Substitutions in a minibinder against a GCN5 family acetyltransferase

The starting design is a 65-residue minibinder that rests three of its strands against a GCN5 family acetyltransferase from the Burkholderia cepacia complex. Every structure and every effect on binding described here is computed, not measured.

Target sequence: MHFRSAVVSDLASIEELLRINGLPTEGVAEHMTNFVVAEELSAVVGCGGIEYYDNFALIRSVAVAEHARGSGLGKSIVSHLLTACRAHAVQSVCLLTTTAEEYFAGLGFVRVARHEVPPSLLASSQFQGVCPGSATAMLMAL

Starting binder sequence: SIDRIIIDLAFKENKRYFIPFTVVRDGEEEMYQATFDEDGELLDEFEEEIERYIYEAYEDDFVNR

Here is the predicted structure of the unmutated complex.
């Protein structure tokens, strides 16, 4: 399975994948240079992205097409995004999740209250009402 | 030519073993996932040099982690 940095022409495919998975698309175009895609026969079957704010990163928009689930793509995308975060020398990584809290806890993320999120990350649309209020904020020191 | 291979944390899912990795080639990063079946056989095809590294990572992770 091959993963690559997203390019501008991927925007429509990424947004469609997110929409089908019930995930917000706001901010994707703005942060396209920090997105990765998984490809199958020249079709985008997975994606995920990062937003950088000061010394912090937000992992966002991790999605896998229904037919490609169960092939490790989601976890591999997260792994590649974390490697990029480490190379960027950020202090901590944050994410919002509704369904994968136990998985991220196993990686070293810790559940935090929304008010415990590093303030610079609150500039992200993900914290400004775009993501459901039920989403759990999680944080990991790098 | 390959400058380096960066092996990420392996994981199991659906009786398969997955190794995310990055090949740095001529200053460019190529991101992949290697898949091993439940019998330890690599299900993907890569260049021979890459496969050697991935098999070594599989053996190290299986035995020593």
């Amino acid at each position: 399975m091959h993963f690559r940095s997203a390019v501008v022409s991927d925007l429509a495919s990424i947004e469609e994948l997110l929409r089908i998975n019930g995930l917000p698309t706001e901010g994707v175009a703005e942060h396209m240079t920090n997105f990765v895609v998984a490809e199958e026969l020249s079709a985008v079957v997975g994606c995920g992205g990062i937003e950088y704010y000061d010394n912090f990163a937000l992992i966002r928009s991790v999605a896998v097409a229904e037919h490609a689930r169960g092939s490790g793509l989601g976890k591999s995308i997260v792994s590649h995004l974390l490697t990029a975060c480490r190379a960027h020398a950020v202090q901590s990584v944050c994410l919002l999740t509704t369904t994968a809290e136990e998985y991220f806890a196993g990686l070293g993320f810790v559940r935090v209250a929304r008010h415990e999120v590093p303030p610079s990350l609150l500039a992200s649309s993900q914290f400004q009402g775009v993501c459901p209020g039920s989403a759990t904020a999680m944080l990991m020191a790098l | 030519s390959i400058d380096r291979i960066i092996i990420d944390l392996a994981f199991k899912e659906n009786k398969r073993y997955f190794i995310p990795f990055t090949v740095v080639r001529d200053g460019e990063e190529e991101m992949y996932q290697a898949t091993f079946d439940e019998d330890g056989e690599l299900l993907d095809e890569f260049e021979e040099e890459i496969e050697r590294y991935i098999y070594e990572a599989y053996e190290d992770d299986f035995v020593n982690r």

The binder's fourth strand pairs with the start of the target chain, through backbone hydrogen bonds from Met31 to target Phe3 and from Gln33 to target Met1. Alongside, binder Phe11, Glu13, Asn14, Phe18 and Pro20 cover the target's Gly70 to Gly72 loop and the helix that follows it. Binder Asp8 reaches target Thr83, farther along that helix.

What happens when binder Phe18 goes to Val and Asp61 to Asn? Predicted binding is much stronger, and this design becomes the parent, the one that further substitutions are made on. In the third strand, Phe18 lies against target Ser71 and Gly72, whereas the smaller valine only grazes Ser71 and Ser76. Position 61, in the binder's helix, has no lasting contact either way. Elsewhere, binder Asp8 trades target Thr83 for a salt bridge with Arg86, and binder Leu9 gains a backbone hydrogen bond to target Ser79. Removing the ring may let the binder settle differently, but the trial does not separate the two substitutions.

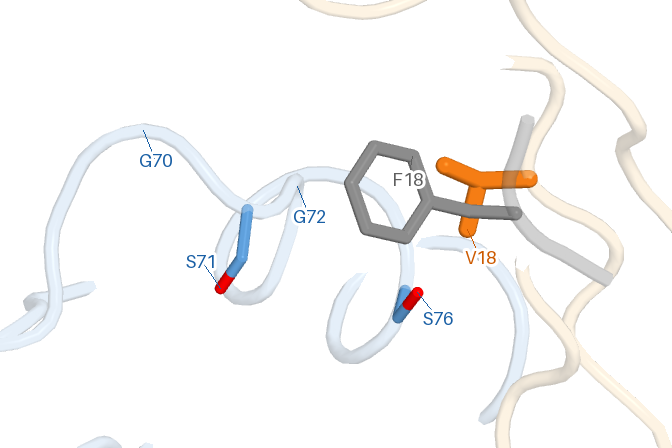
Phe18 to Val, with the old side chain in gray, the new one in orange, and target Gly70, Ser71, Gly72 and Ser76 in blue. Dashes in these pictures mark polar contacts in a single prediction; the discussion ignores those that don't recur across predictions.

How does Glu13 to Asp, in the binder's second strand, fare? Computed binding goes down sharply, so the parent stays. Both acids form a salt bridge with target Lys75, but only the longer glutamate also lies along target Ser71 and Gly72. Binder Asp8 loses its bridge to target Arg86 as well. Charge alone seems insufficient here, and reach probably matters too.

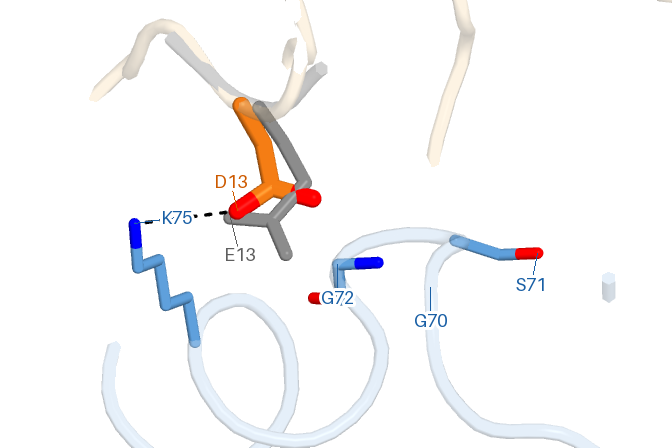
Glu13 to Asp beside target Gly70, Ser71, Gly72 and Lys75.

What about Pro20 to Gly in the binder's third strand? The variant is predicted to bind far more weakly. Proline's ring sits against Ser76, Ser79 and His80 on the target helix. Glycine removes that surface and loosens the backbone, either of which could be responsible, but the variant cannot be placed reliably enough to tell.

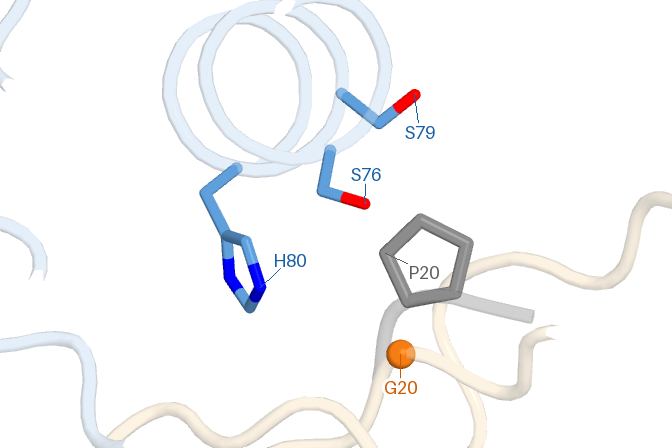
Pro20 to Gly with target Ser76, Ser79 and His80.

What comes of pairing binder Glu13 to Arg with Gln33 to Glu? Predicted binding is far weaker, and no dependable arrangement of the complex emerges. Arginine puts a positive charge where the parent pairs with target Lys75. Glutamate lacks the amide hydrogens of Gln33, which hydrogen bonds to target Ser76 and the backbone of Ser71. Either change, or both, could account for the loss.

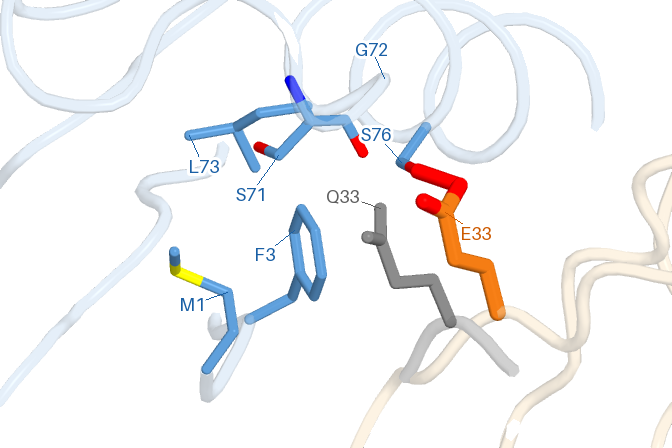
Gln33 to Glu among target Met1, Phe3, Ser71 and Ser76.

How does the binder respond to Phe11 to Glu in its second strand? Computed binding falls steeply, leaving its position on the target uncertain. The parent's ring covers target Gly72 and Lys75. An acid might in principle pair with that lysine, but the result suggests that this spot favors a broad nonpolar face.

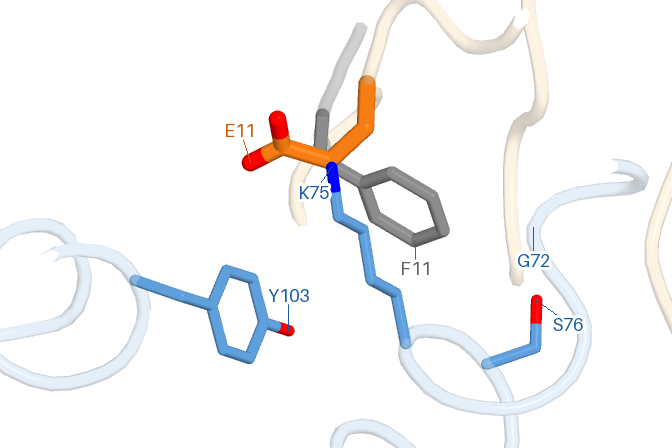
Phe11 to Glu near target Gly72, Lys75, Ser76 and Tyr103.

What does Asp8 to Ala, in a binder loop, do? The design is predicted to bind much more tightly and becomes the new parent. The salt bridge to target Arg86 disappears, and alanine's methyl group rests against target Ser79. Binder Phe11 now reaches target Leu107, and the backbone of binder Lys12 hydrogen bonds to target Lys75. An exposed salt bridge is often worth little, and a smaller, neutral residue may let the neighboring strand seat better.

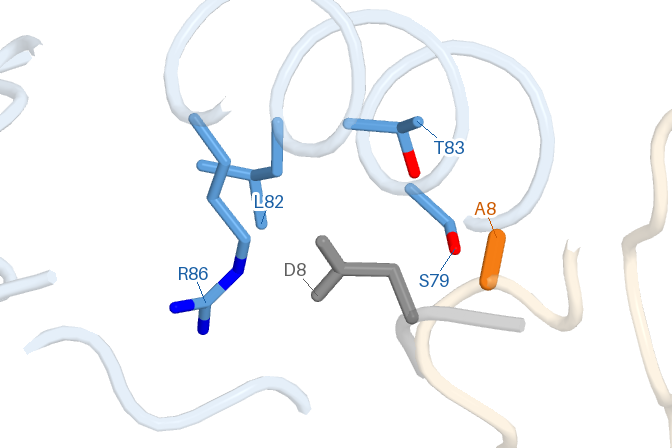
Asp8 to Ala with target Ser79, Leu82, Thr83 and Arg86.

What if binder Phe11 changes to Tyr? Predicted binding is weaker, and phenylalanine stays. Tyrosine adds hydrogen bonds to target Ser76 and the backbone of Gly72 but loses touch with Leu107, while binder Lys12 and Gln33 each give up a hydrogen bond. Accommodating the hydroxyl appears to cost more than its new bonds return.

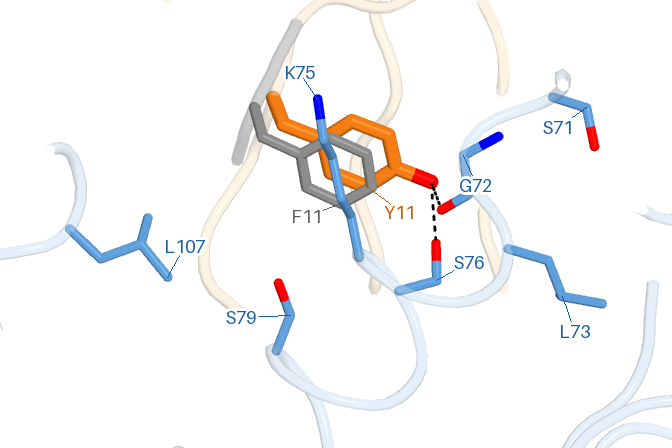
Phe11 to Tyr among target Gly72, Lys75, Ser76 and Leu107.

How do binder Glu13 to His and Pro20 to Glu work together? Computed binding goes down a long way, with no trustworthy model of the complex. Histidine cannot supply the negative charge that pairs with target Lys75, and glutamate brings a long, charged chain to the place where proline meets the target helix. Their separate effects are unknown.

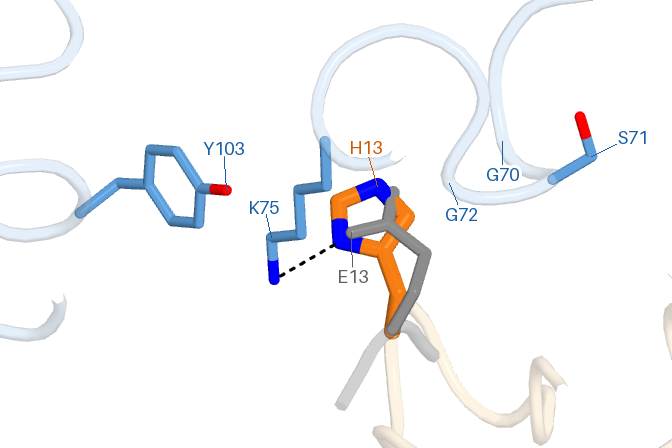
Glu13 to His near target Ser71, Gly72, Lys75 and Tyr103.

What follows from Gln33 to Tyr in the binder's fourth strand? This variant is predicted to bind much more weakly. The ring keeps contact with target Met1, Phe3 and Ser76, adds Leu73 and hydrogen bonds to Ser71. However, glutamine's bonds to Ser76 and to the Ser71 backbone are gone, and binder Phe11 and Lys12 lose contacts too. The amide's particular geometry seems to matter more than added bulk.

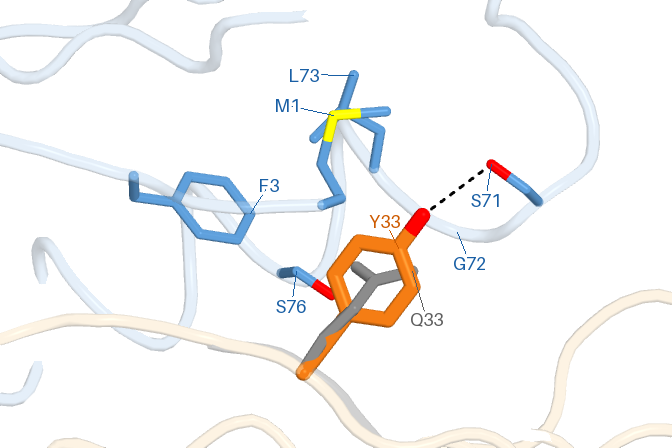
Gln33 to Tyr with target Met1, Phe3, Ser71, Leu73 and Ser76.

Where does binder Phe11 to Met lead? Predicted binding is much weaker. Methionine still touches target Lys75 but not Gly72, Ser76 or Leu107. Being hydrophobic is apparently not enough, perhaps because a flexible chain cannot span this patch as a flat ring does.

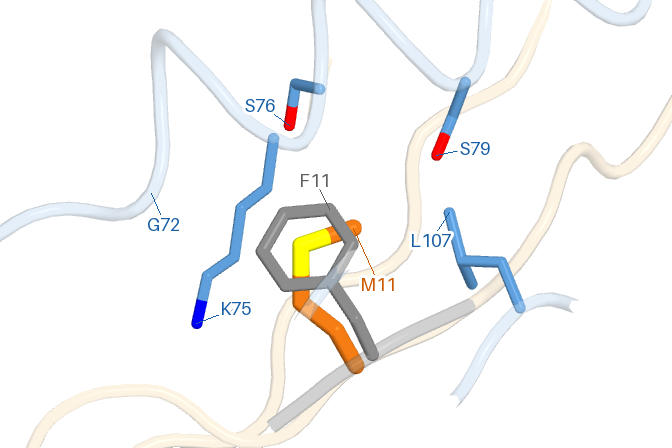
Phe11 to Met beside target Gly72, Lys75, Ser76 and Leu107.

What is the effect of Met31 to Ala in the binder's fourth strand? Computed binding drops heavily. Alanine retains the backbone hydrogen bond and contact with target Phe3, but falls short of Arg4, Val36 and His80, all of which methionine touches. The strand pairing survives, so the loss probably reflects the missing side chain's role in filling the space between the target's sheet and helix.

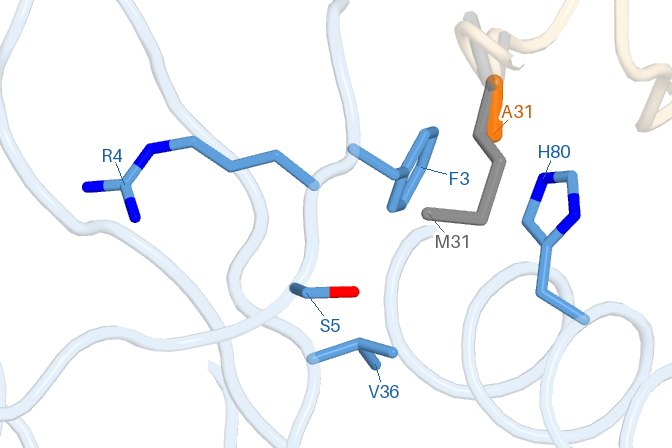
Met31 to Ala with target Phe3, Arg4, Val36 and His80.

How does Lys12 to Arg, in the binder's second strand, compare? Predicted binding is about the same, and the parent is kept. Lys12 bonds to target Lys75 through its backbone, while arginine only brushes that residue. The side chain seems to contribute little, at least between these two positive residues.

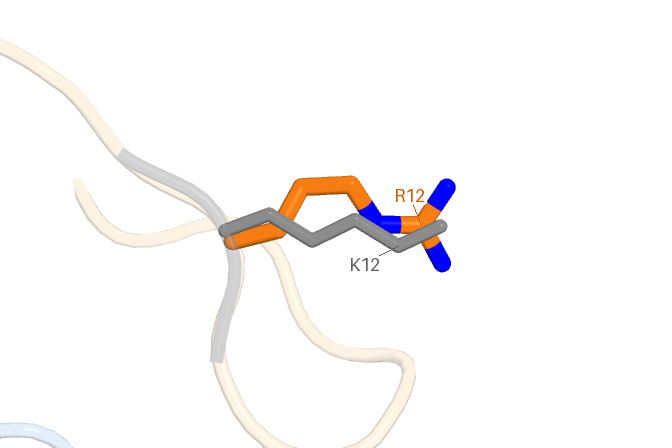
Lys12 to Arg, with no target residue near enough to be drawn.

What happens with Ala8 to Ser in the binder's loop? Computed binding is essentially unchanged, so alanine stays. Serine keeps the contact with target Ser79 and adds a hydrogen bond to Thr83, while binder Phe11 slips away from target Leu107. The gain and loss may offset each other.

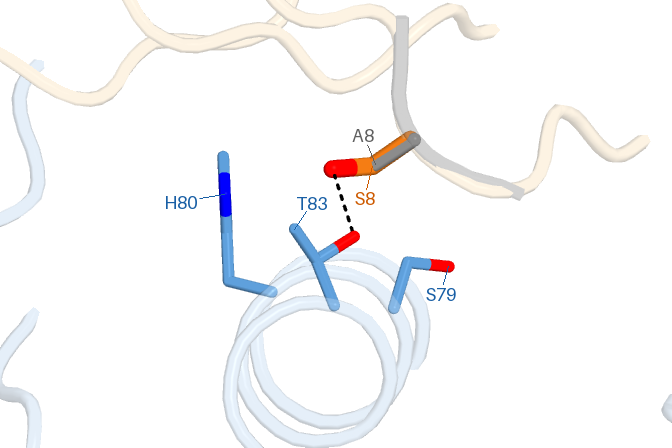
Ala8 to Ser beside target Ser79, His80 and Thr83.

And binder Pro20 to Asp? The design is predicted to bind far more weakly. Aspartate hydrogen bonds to target Ser76 and Ser79 but no longer touches His80, and binder Ala8 and the Leu9 backbone lose their holds on target Ser79. The new bonds probably do not repay the cost of stripping water from a charged group.

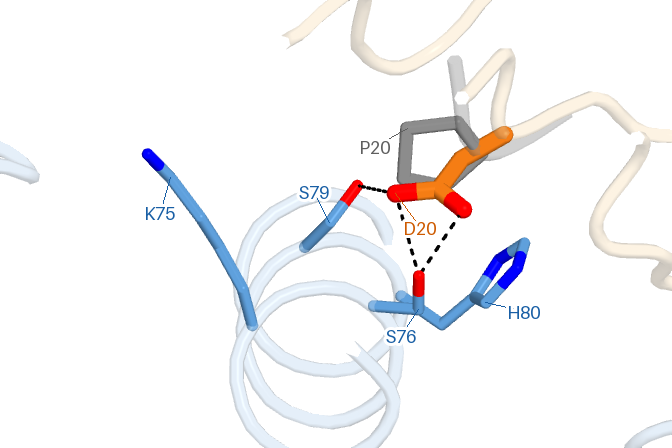
Pro20 to Asp with target Lys75, Ser76, Ser79 and His80.

What do binder Ser1 to Asn and Ala8 to Ser do in combination? Predicted binding holds roughly level, and neither is carried forward. Position 1, at the tip of the chain, makes no persistent target contact with either residue. Ser8 again touches target Ser79 and bonds to Thr83, consistent with serine being tolerated here.

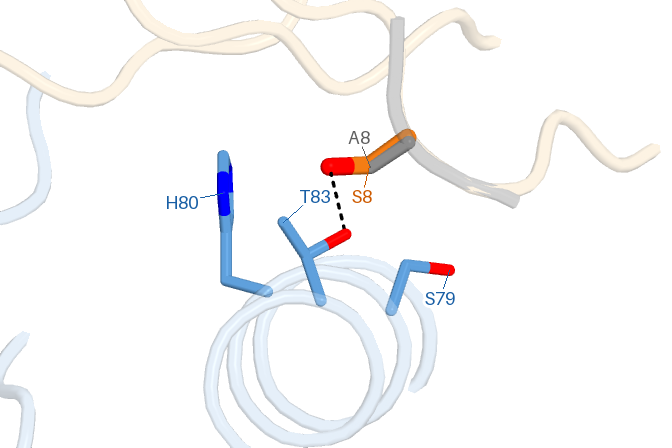
Ala8 to Ser near target Ser79, His80 and Thr83.

What about binder Phe11 to Trp with Met31 to Phe? Computed binding goes down greatly, and the binder finds no well-defined placement. In the parent, Phe11 fits among target Gly72, Lys75, Ser76 and Leu107, and Met31 among target Phe3, Arg4, Val36 and His80. Bulkier rings may crowd either site, though the trial cannot say which.

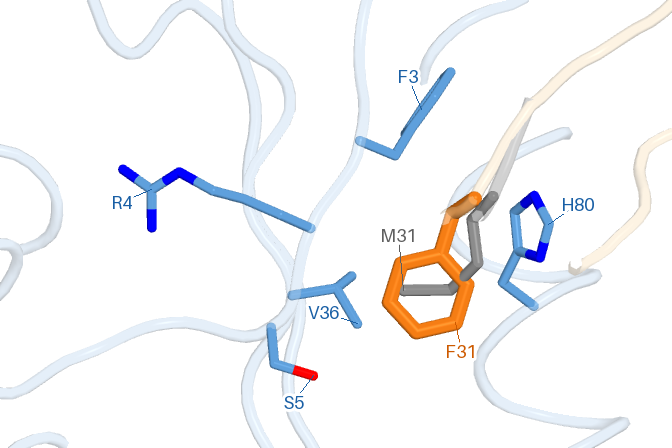
Met31 to Phe among target Phe3, Arg4, Val36 and His80.

How does the binder fare with Phe11 to Gln and Val18 to Gln? Predicted binding is far weaker. Gln11 hydrogen bonds to target Ser76, Ser79 and the Gly72 backbone, but of the ring's close packing only that with Lys75 remains. Gln18 leans on target Ser71 and Gly72, as the original phenylalanine does. Losing the ring at position 11 is a plausible cause, although renewed bulk at 18 may contribute.

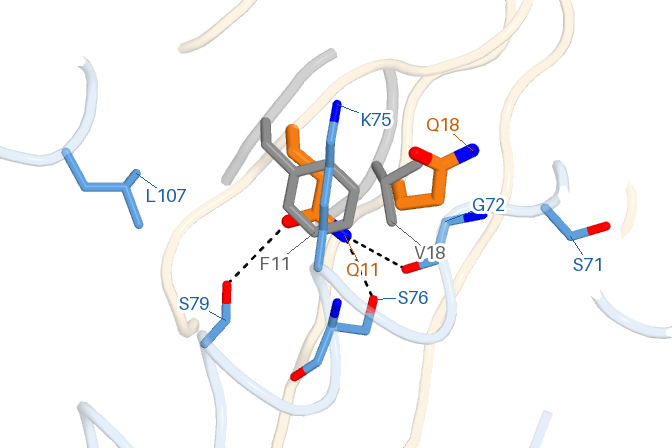
Phe11 to Gln and Val18 to Gln with target Ser71, Gly72, Lys75, Ser76, Ser79 and Leu107.

What results from binder Phe11 to Tyr plus Glu13 to Asp? The pair is predicted to bind much more weakly. Tyrosine keeps target Leu107 this time and hydrogen bonds to Gly72 and Ser76, while aspartate holds the bridge to target Lys75 but loses Gly72. Binder Lys12 and Gln33 again each lose a hydrogen bond. Both substitutions lower computed binding singly, and combining them brings no rescue.

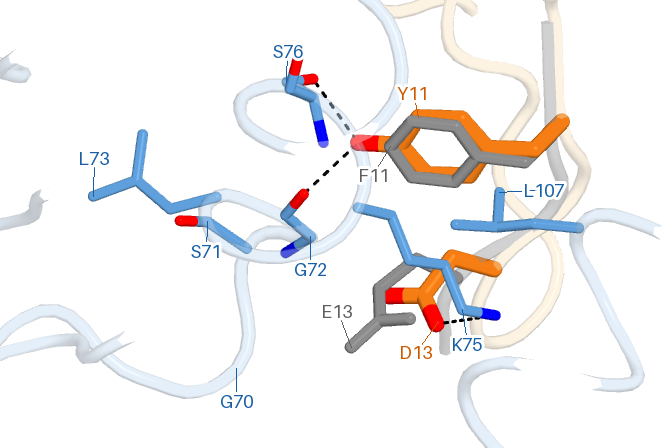
Phe11 to Tyr and Glu13 to Asp with target Ser71, Gly72, Lys75, Ser76 and Leu107.

The best design overall carries Asp8 to Ala, Phe18 to Val and Asp61 to Asn. It is predicted to bind much more tightly than the starting design, and its interface is modelled with confidence.

Final binder sequence: SIDRIIIALAFKENKRYVIPFTVVRDGEEEMYQATFDEDGELLDEFEEEIERYIYEAYEDNFVNR

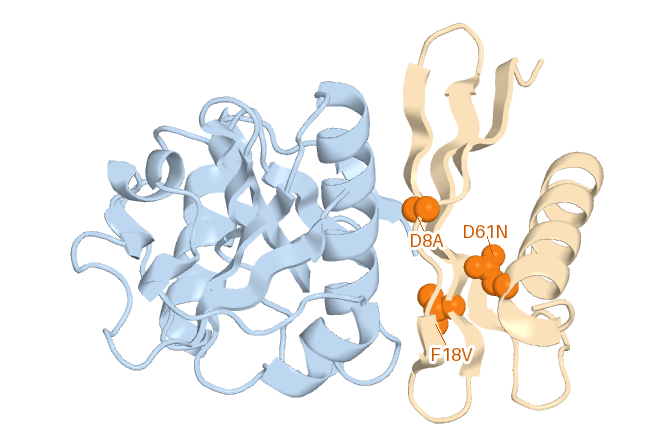
The whole final complex, with the target in pale blue, the binder in pale orange and the side chains that differ from the start as orange spheres.

Against this target, the predictions favor a binder anchored by Phe11, Glu13, Pro20, Met31 and Gln33. Position 11 does best with a plain aromatic ring spanning target Gly72, Lys75, Ser76 and Leu107, and position 13 with an acid long enough to touch target Gly72 while pairing with Lys75. Position 20 favors proline's compact ring against the helix, position 31 a long nonpolar chain reaching target Val36 and His80, and position 33 an amide that bonds to target Ser76 and the Ser71 backbone.

Around these anchors, the predictions favor small side chains: alanine or serine at binder position 8 and probably valine at 18, although valine is never introduced alone. They argue against trimming the anchors, putting acids at 11 or 20, or trading a close nonpolar fit for extra hydrogen bonds to the target's serines.